An arginine on a helix of RelE, the toxin of a bacterial addiction module, offered a binder three things at once: a positive charge, a long carbon chain to lie against, and a backbone open to hydrogen bonding.

Target sequence: MKAWGVQIGQSAARKLRKLDPQITRELLLYVQGVADSGNPRSKGKPLEGDMAGLWRYRVRDWRVIVLIEDHIITITVIDVGHRSEIYRK

Starting design, an 86-residue minibinder: MDDKEILKKILKEFQKIAEEFAPKGYDFKFKIKGNKLLVEDKKGVIATINVKALLRQYKSNKDGSALYFHLRIILEIFAEQAKKEQ

Structure prediction before any mutation:
Amino acid sequence: MKAWGVQIGQSAARKLRKLDPQITRELLLYVQGVADSGNPRSKGKPLEGDMAGLWRYRVRDWRVIVLIEDHIITITVIDVGHRSEIYRK
Amino acid sequence: MDDKEILKKILKEFQKIAEEFAPKGYDFKFKIKGNKLLVEDKKGVIATINVKALLRQYKSNKDGSALYFHLRIILEIFAEQAKKEQ
């Protein structure tokens, strides 16, 4: 079982600072739980198109966008967002 | 440096970083449970770090600076949010 590490990108960190503390705790512990499973792709789905190469987890009504880098055994949180955001098209 | 010495160095630096938040009223603690290091605040666990991952990341960066940077990010997030609750 590979020991996956978790990192937080600056953009994601800025958003996480603004969230309700319970939500932030839940999102980060979820990602750490996936890392601890040894298979970061056991949950979530790959993103396509302009975001190809990234992965998405769903945590209740929240999305967590990550980069999974197998060669350094690291999951980096790139972005977080609520599914009710106005980006819909 | 062997793994035990590396781990001691990492934990010492983690303690130093956590102490920077003590004057602001935050008491961040570390516990080893099985093969994981737990990072806690007064409300519970805010992060878990696999010990093997910790050592691997230290060795790949030669000085551990990336590990310390990411711990600071985590602690700053929770400290900043607690300030807003005042």
């Amino acid at each position: 079982m590979k020991a996956w590490g978790v990192q937080i990108g600056q953009s994601a960190a800025r958003k996480l600072r603004k969230l309700d503390p319970q939500i932030t705790r839940e999102l980060l512990l979820y990602v750490q739980g996936v890392a601890d499973s040894g298979n970061p792709r056991s949950k979530g789905k790959p993103l396509e198109g302009d975001m190809a190469g990234l992965w998405r987890y769903r945590v209740r009504d929240w999305r967590v966008i990550v980069l999974i880098e197998d060669h350094i055994i690291t999951i980096t949180v790139i972005d977080v967002g609520h599914r009710s955001e106005i980006y819909r098209k | 440096m062997d793994d035990k010495e590396i781990l001691k160095k990492i934990l010492k630096e983690f303690q130093k970083i956590a102490e920077e938040f003590a004057p602001k009223g935050y008491d961040f603690k570390f516990k080893i449970k099985g093969n994981k290091l737990l990072v806690e605040d007064k409300k519970g666990v805010i992060a878990t770090i696999n010990v093997k991952a910790l050592l691997r990341q230290y060795k790949s960066n030669k000085d551990g600076s990336a590990l310390y940077f990411h711990l600071r990010i985590i602690l700053e997030i929770f400290a900043e949010q607690a300030k807003k609750e005042q």

That arginine was the target's Arg17. The binder's third helix lay across it and the nonpolar residues nearby, its second helix approached the target's Ala3, and two of its strands faced the target's Arg25 and Asp36. Every structure and outcome here was computed, and none was measured. Each variant was made from, and compared with, the best design up to that point, called the reference.

## Variant 1: Arg56→Leu and Ile73→Trp

With Arg56→Leu and Ile73→Trp, predicted binding was far worse than that of the starting design. In the binder's second helix, Arg56 had hydrogen-bonded to the backbone of the target's Ala3; in its third, Ile73 had rested against the target's Ile8. The variant could not be placed reliably on the target. A lost hydrogen bond and an oversized ring were both plausible causes, and this pair could not separate them.

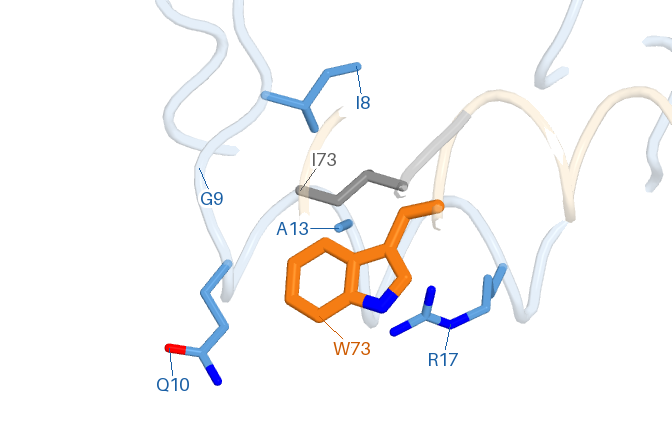
Ile73→Trp near the target's Ile8, Gln10 and Ala13, with the old side chain gray, the new one orange and target residues blue. Only one of the repeated predictions is pictured each time, with dashes for its possible hydrogen bonds; the text counts only contacts that most of the models share.

## Variant 2: Ile77→Val

The binder with Ile77→Val was expected to bind less avidly than the reference. From the third helix, Ile77 had nestled against the target's Ala13, Leu16 and Arg17. Valine, one carbon shorter, gave no dependable model of the complex, so underfilling of this patch remained an inference.

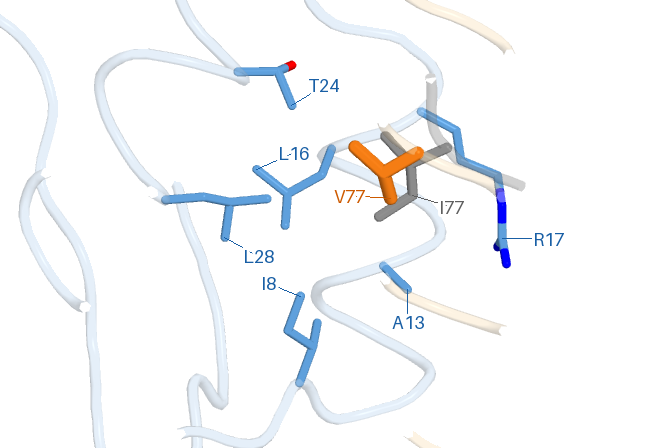
Ile77→Val among the target's Ile8, Ala13, Leu16 and Arg17.

## Variant 3: Glu85→Arg

Glu85→Arg underperformed the reference in the prediction. Near the end of the third helix, Glu85 had only grazed the target's Pro21. Arginine brought a positive charge near the target's Arg25, and the binder's Lys84 lost its hydrogen bond to the target's Arg17 backbone. Repulsion may have unsettled this end of the helix.

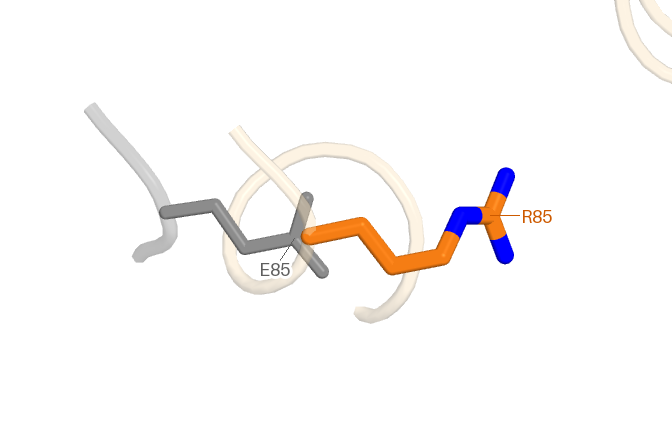
Glu85→Arg, with the old binder superimposed on the new pose and no target residue near enough to draw.

## Variant 4: Glu85→Asp

The Glu85→Asp variant was predicted to associate about as readily as the reference. Aspartate kept the negative charge and the same faint contact with the target's Pro21, suggesting that length mattered little here. The starting design remained the reference.

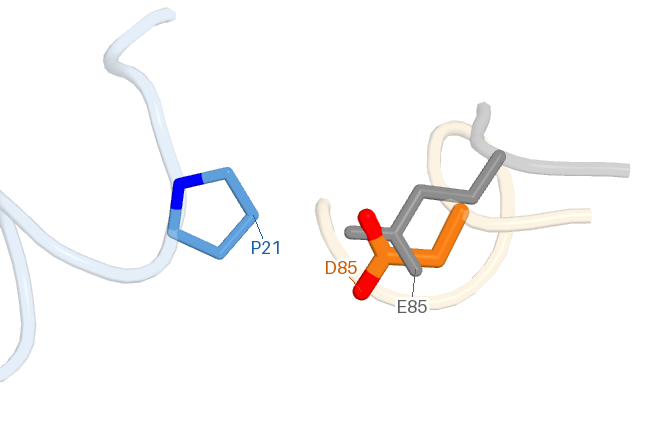
Glu85→Asp beside the target's Pro21.

## Variant 5: His70→Asn

After His70→Asn, modelled binding was better than that of the reference. His70, in the third helix, had leaned on the target's Gln7 and hydrogen-bonded to it. Asparagine stayed against Gln7 but bonded to the backbone of the target's Val6 and Ile8. An amide can both donate and accept hydrogen bonds, which probably suited the exposed edge of this strand. The change was carried forward.

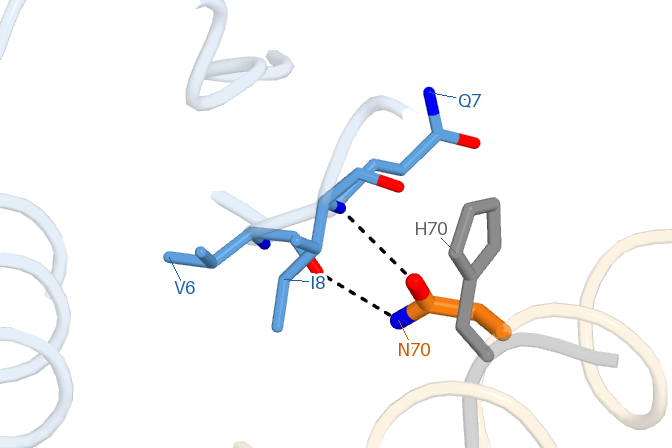
Position 70, His70→Asn, along the target's Val6, Gln7 and Ile8.

## Variant 6: Lys84→Arg

With Lys84→Arg, the binder was expected to bind about as avidly as the reference. Lys84, late in the third helix, had hydrogen-bonded to the backbone of the target's Arg17. Arginine kept that bond, reached the target's Leu19 backbone and lay against its Lys18. The extra contacts brought no clear predicted gain, and lysine stayed.

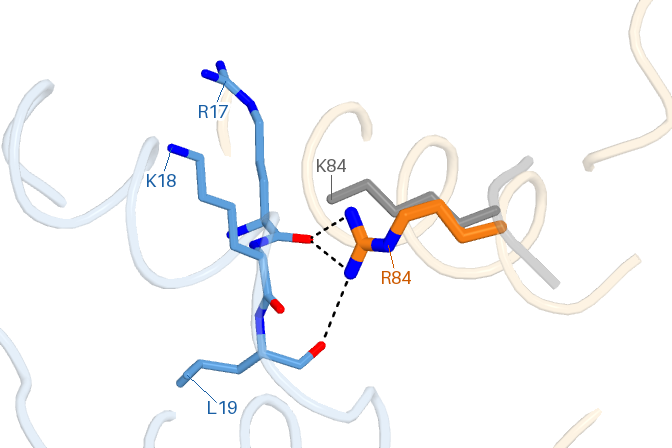
Lys84→Arg beside the target's Arg17, Lys18 and Leu19.

## Variant 7: Arg56→Met

Arg56→Met was predicted to underperform the reference. The binder's Arg56 had been hydrogen-bonding to the backbone of the target's Ala3 and Ile73 while resting on the latter. Methionine is long but has no donor group, and it merely brushed both. A new hydrogen bond from the binder's Asn50 to the target's Asp36 apparently did not compensate.

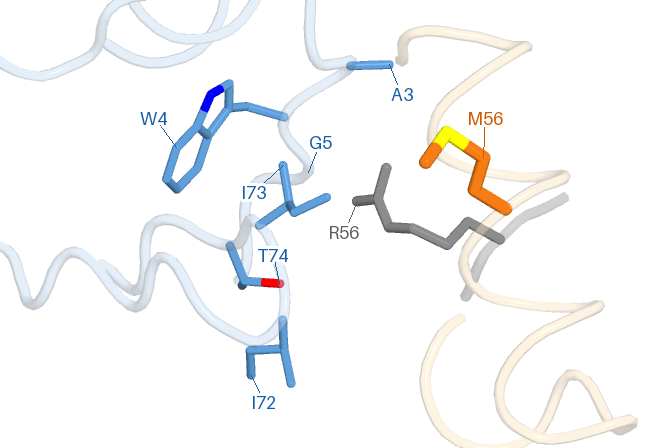
Arg56→Met near the target's Ala3, Trp4 and Ile73.

## Variant 8: Ile77→Trp

The Ile77→Trp variant was predicted to associate far less readily than the reference. Isoleucine had fitted against the target's Ala13, Leu16 and Arg17, whereas tryptophan yielded no trustworthy pose. Together with the valine result, this suggested a space of closely defined size, where being nonpolar was not enough.

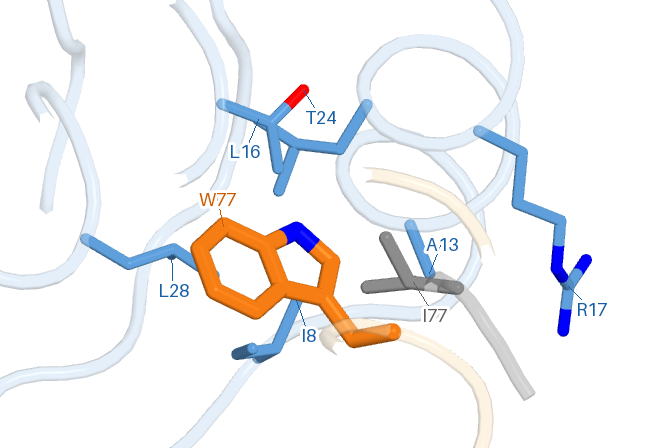
Ile77→Trp, superimposed on the earlier design's pose, among the target's Ile8, Ala13, Leu16 and Arg17.

## Variant 9: Val45→Leu

Computed binding after Val45→Leu was better than that of the reference. In the binder's third strand, Val45 had hydrogen-bonded through its backbone to the target's Arg25. Leucine preserved that bond and extended to the target's Leu29. The added nonpolar contact was the likely source of the gain, and the change was kept.

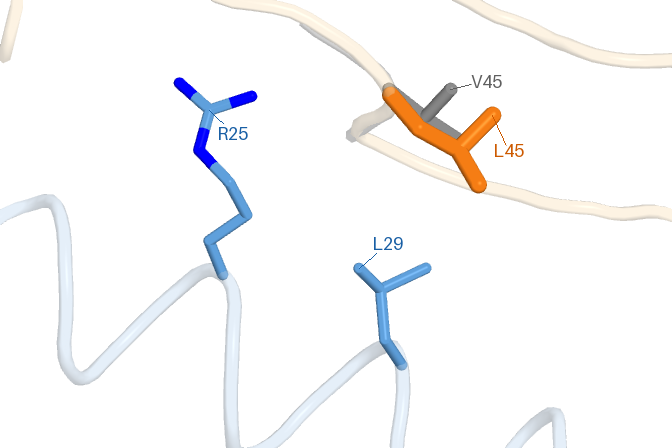
Val45→Leu next to the target's Arg25 and Leu29.

## Variant 10: Arg56→Lys and Glu76→Arg

The binder with Arg56→Lys and Glu76→Arg was expected to bind less avidly than the reference. Lys56 still rested on the target's Ile73, but arginine's backbone hydrogen bonds were gone. In the third helix, Glu76 had formed a salt bridge with the target's Arg17, which the like-charged Arg76 hardly reached. The backbone of the binder's Gly44 also lost its bond to the target's Arg25. Either change could have been responsible.

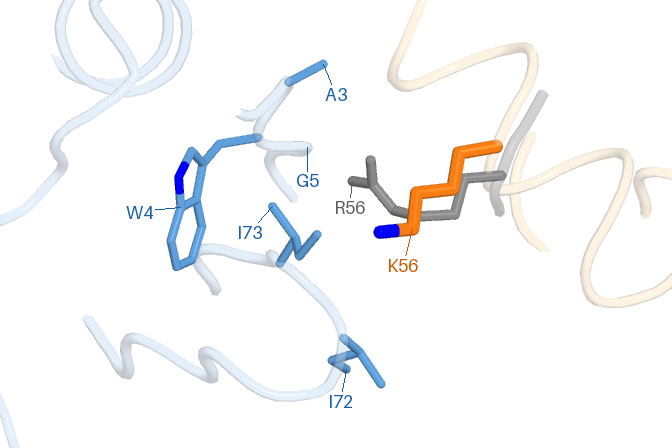
Arg56→Lys near the target's Ala3, Trp4 and Ile73.

## Variant 11: Lys84→Arg

Assessed again, now alongside Leu45, Lys84→Arg outperformed the reference in the prediction. Lysine and arginine both hydrogen-bonded to the backbone of the target's Arg17, so the contacts did not explain the gain. The change was carried forward, though its earlier neutral result argued against a firm rule.

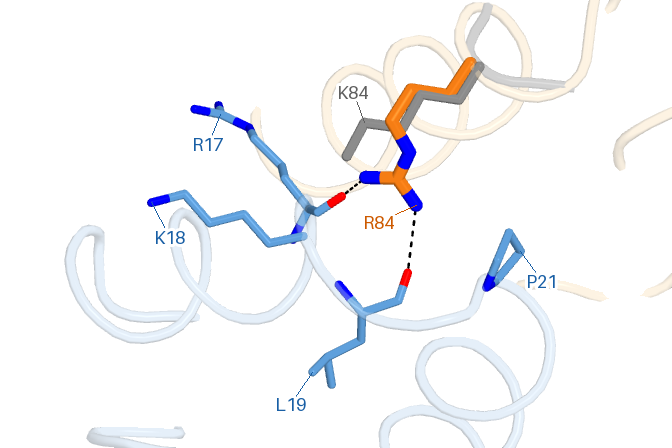
Lys84→Arg near the target's Arg17, Lys18, Leu19 and Pro21.

## Variant 12: Lys36→Phe

The Lys36→Phe variant was predicted to associate far less readily than the reference. Lys36, in the binder's second strand, had lain against the target's Asp36 and formed a salt bridge with it. Phenylalanine kept only the packing, although the binder's Thr48 gained a hydrogen bond to that aspartate. Setting a nonpolar ring against a carboxylate was probably costly.

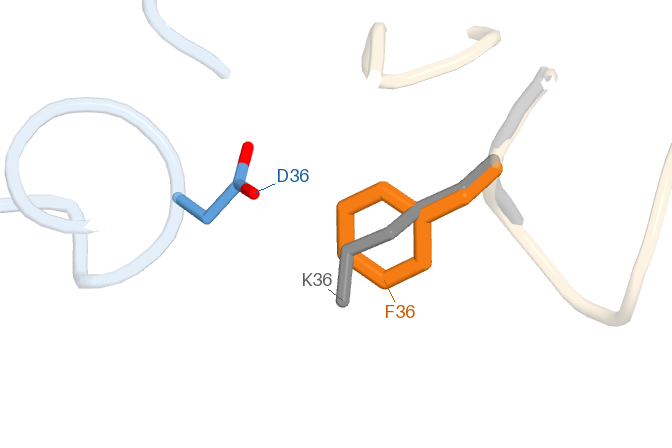
The binder's Lys36→Phe facing the target's Asp36.

## Variant 13: Glu76→Asp

After Glu76→Asp, predicted binding was on par with that of the reference. The shorter acid gave up the salt bridge to the target's Arg17 and only skimmed it. The bridge therefore seemed dispensable, at least while the charge stayed negative. Glutamate was retained.

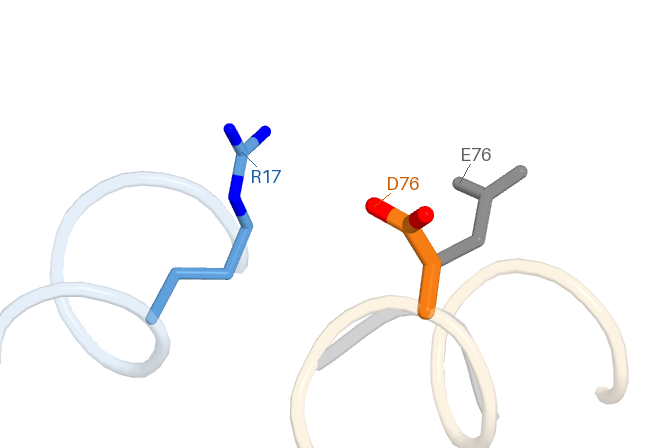
Glu76→Asp opposite the target's Arg17.

## Variant 14: Phe69→Leu

With Phe69→Leu, the binder was expected to bind about as avidly as the reference. Phe69, in the third helix, had just brushed the target's Gln10, and leucine made no lasting contact. The binder's Glu85 also came away from the target's Pro21. Both contacts appeared peripheral, and the reference stood.

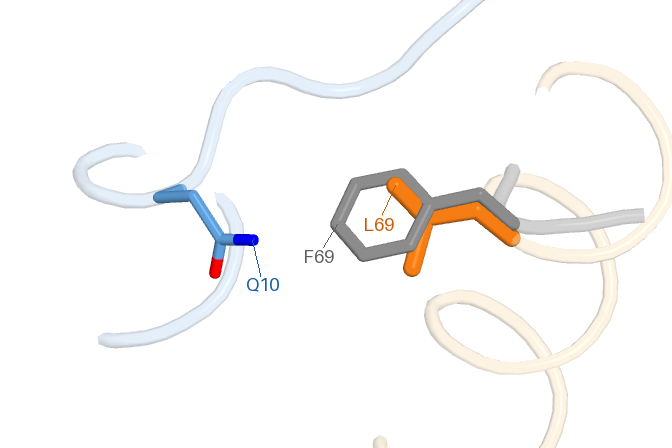
Phe69→Leu near the target's Gln10.

## Variant 15: Lys36→His and Glu85→Ile

Lys36→His with Glu85→Ile was predicted to perform like the reference. Histidine stayed against the target's Asp36 and replaced the salt bridge with a hydrogen bond, while Ile85 rested on the target's Pro21 as glutamate had. Compared with phenylalanine, this suggested that position 36 tolerated a ring that could bond to the acid, though the paired change left some doubt. Neither was kept.

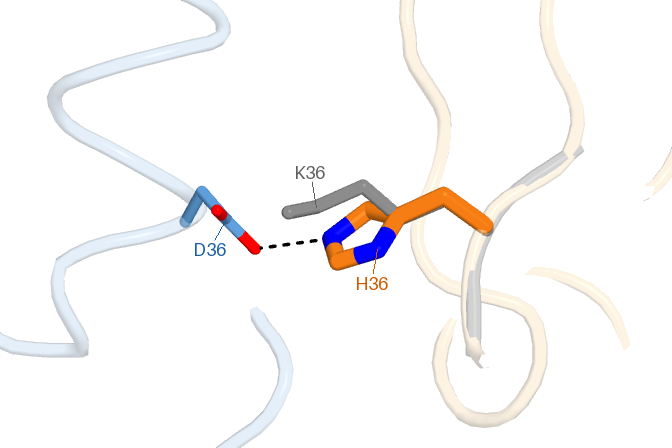
The binder's Lys36→His facing the target's Asp36.

## Variant 16: Arg56→Leu

The variant with Arg56→Leu alone was predicted to associate far less readily than the reference. Leucine lost the hydrogen bonds to the backbone of the target's Ala3 and Ile73, keeping only a glancing contact with Ala3. The binder's Lys36 and Glu85 also lost their packing against the target. This change might thus have sufficed to spoil the first variant, leaving the effect of Trp73 unknown.

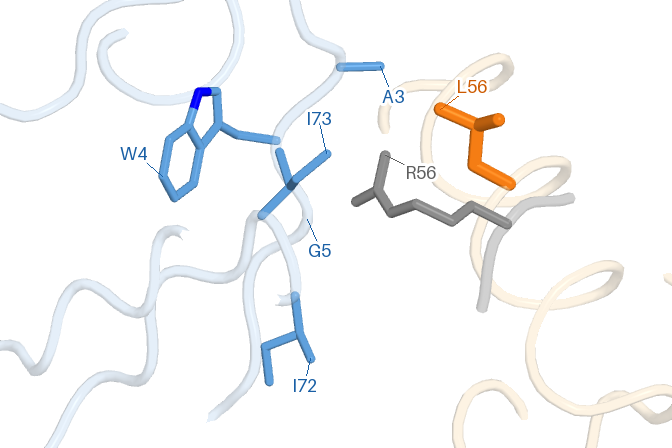
Arg56→Leu near the target's Ala3, Trp4 and Ile73.

## Variant 17: Ile49→Met and Glu76→Asp

With Ile49→Met and Glu76→Asp, modelled binding was better than that of the reference. Ile49, in the third strand, had made no persistent contact, whereas methionine just reached the target's Gln32. Asp76 again gave up the salt bridge to the target's Arg17. The binder's Lys36 lost its packing on the target's Asp36, and its Thr48 lost a backbone hydrogen bond to Gln32.

Since Glu76→Asp alone had been neutral on this same reference, the gain pointed to methionine or to the combination, although the contacts offered no clear reason. Both changes were carried forward.

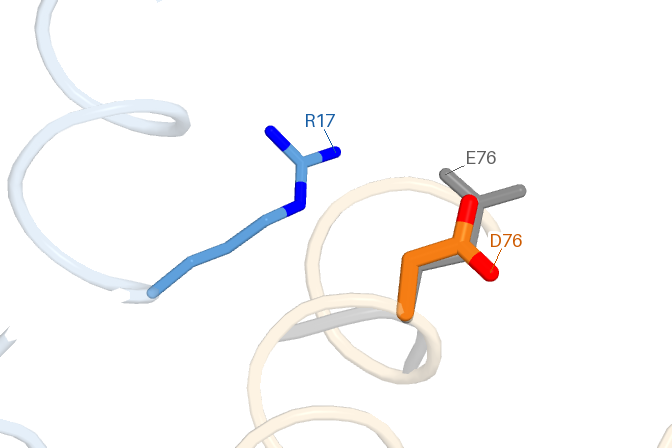
Glu76→Asp beside the target's Arg17.

## Variant 18: Ile46→Leu

The binder with Ile46→Leu was expected to bind more avidly than the reference. In the third strand, both isomers lay against the target's Arg25, and the binder's Asp41 lost its salt bridge to that residue. Leucine's different branching may have fitted better, but the contacts did not show why. The change was kept.

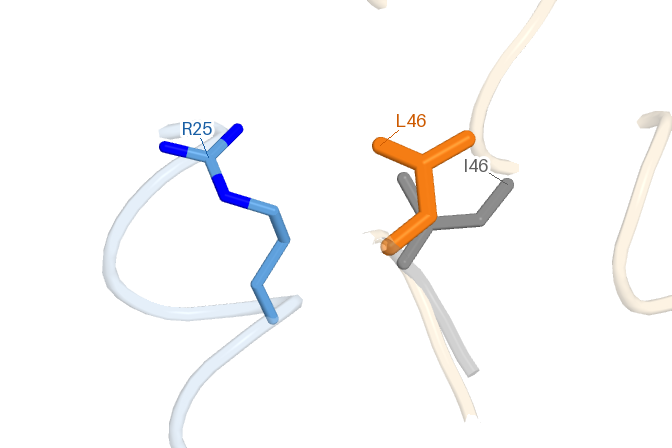
Ile46→Leu against the target's Arg25.

## The resulting design and what the target favored

This last variant was the best overall, with far better predicted binding than the start and a confidently modelled interface. It carried Val45→Leu, Ile46→Leu, Ile49→Met, His70→Asn, Glu76→Asp and Lys84→Arg.

Final design: MDDKEILKKILKEFQKIAEEFAPKGYDFKFKIKGNKLLVEDKKGLLATMNVKALLRQYKSNKDGSALYFNLRIILDIFAEQAKREQ

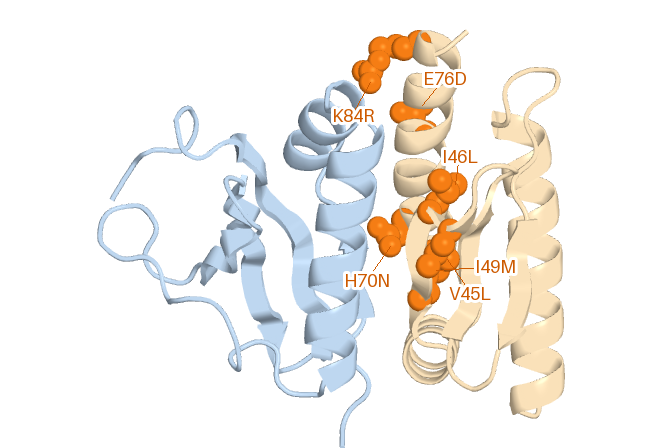
The whole final complex, with the target pale blue, the binder pale orange and side chains that differ from the start as orange spheres.

The predictions favored a nonpolar core on the binder's third helix. Ile77 fitted among the target's Ile8, Ala13, Leu16 and Arg17, supported by the binder's Ile73 and Ile74 on Ile8 and by Phe78 on the target's Thr24, Arg25 and Leu28. In the third strand, leucines at 45 and 46 suited the target's Leu29 and Arg25.

Around this core, they favored side chains that hydrogen-bonded to the target's backbone: Arg56 to Ala3 and Ile73, Asn70 to Val6 and Ile8, and, less certainly, Arg84 to Arg17 and Leu19. The binder's Gln81, never varied, bonded similarly to Leu16 and Leu19. Either acid served at binder position 76, and Asp76 did bridge to the target's Arg17 in the final model. The target's Asp36 seemed to prefer polar neighbors and ended with the binder's Asn50 as its partner.

The predictions argued against replacing the binder's Arg56, shrinking or greatly enlarging its Ile77, setting phenylalanine against the target's Asp36, or placing arginine at binder position 85, near the target's Arg25.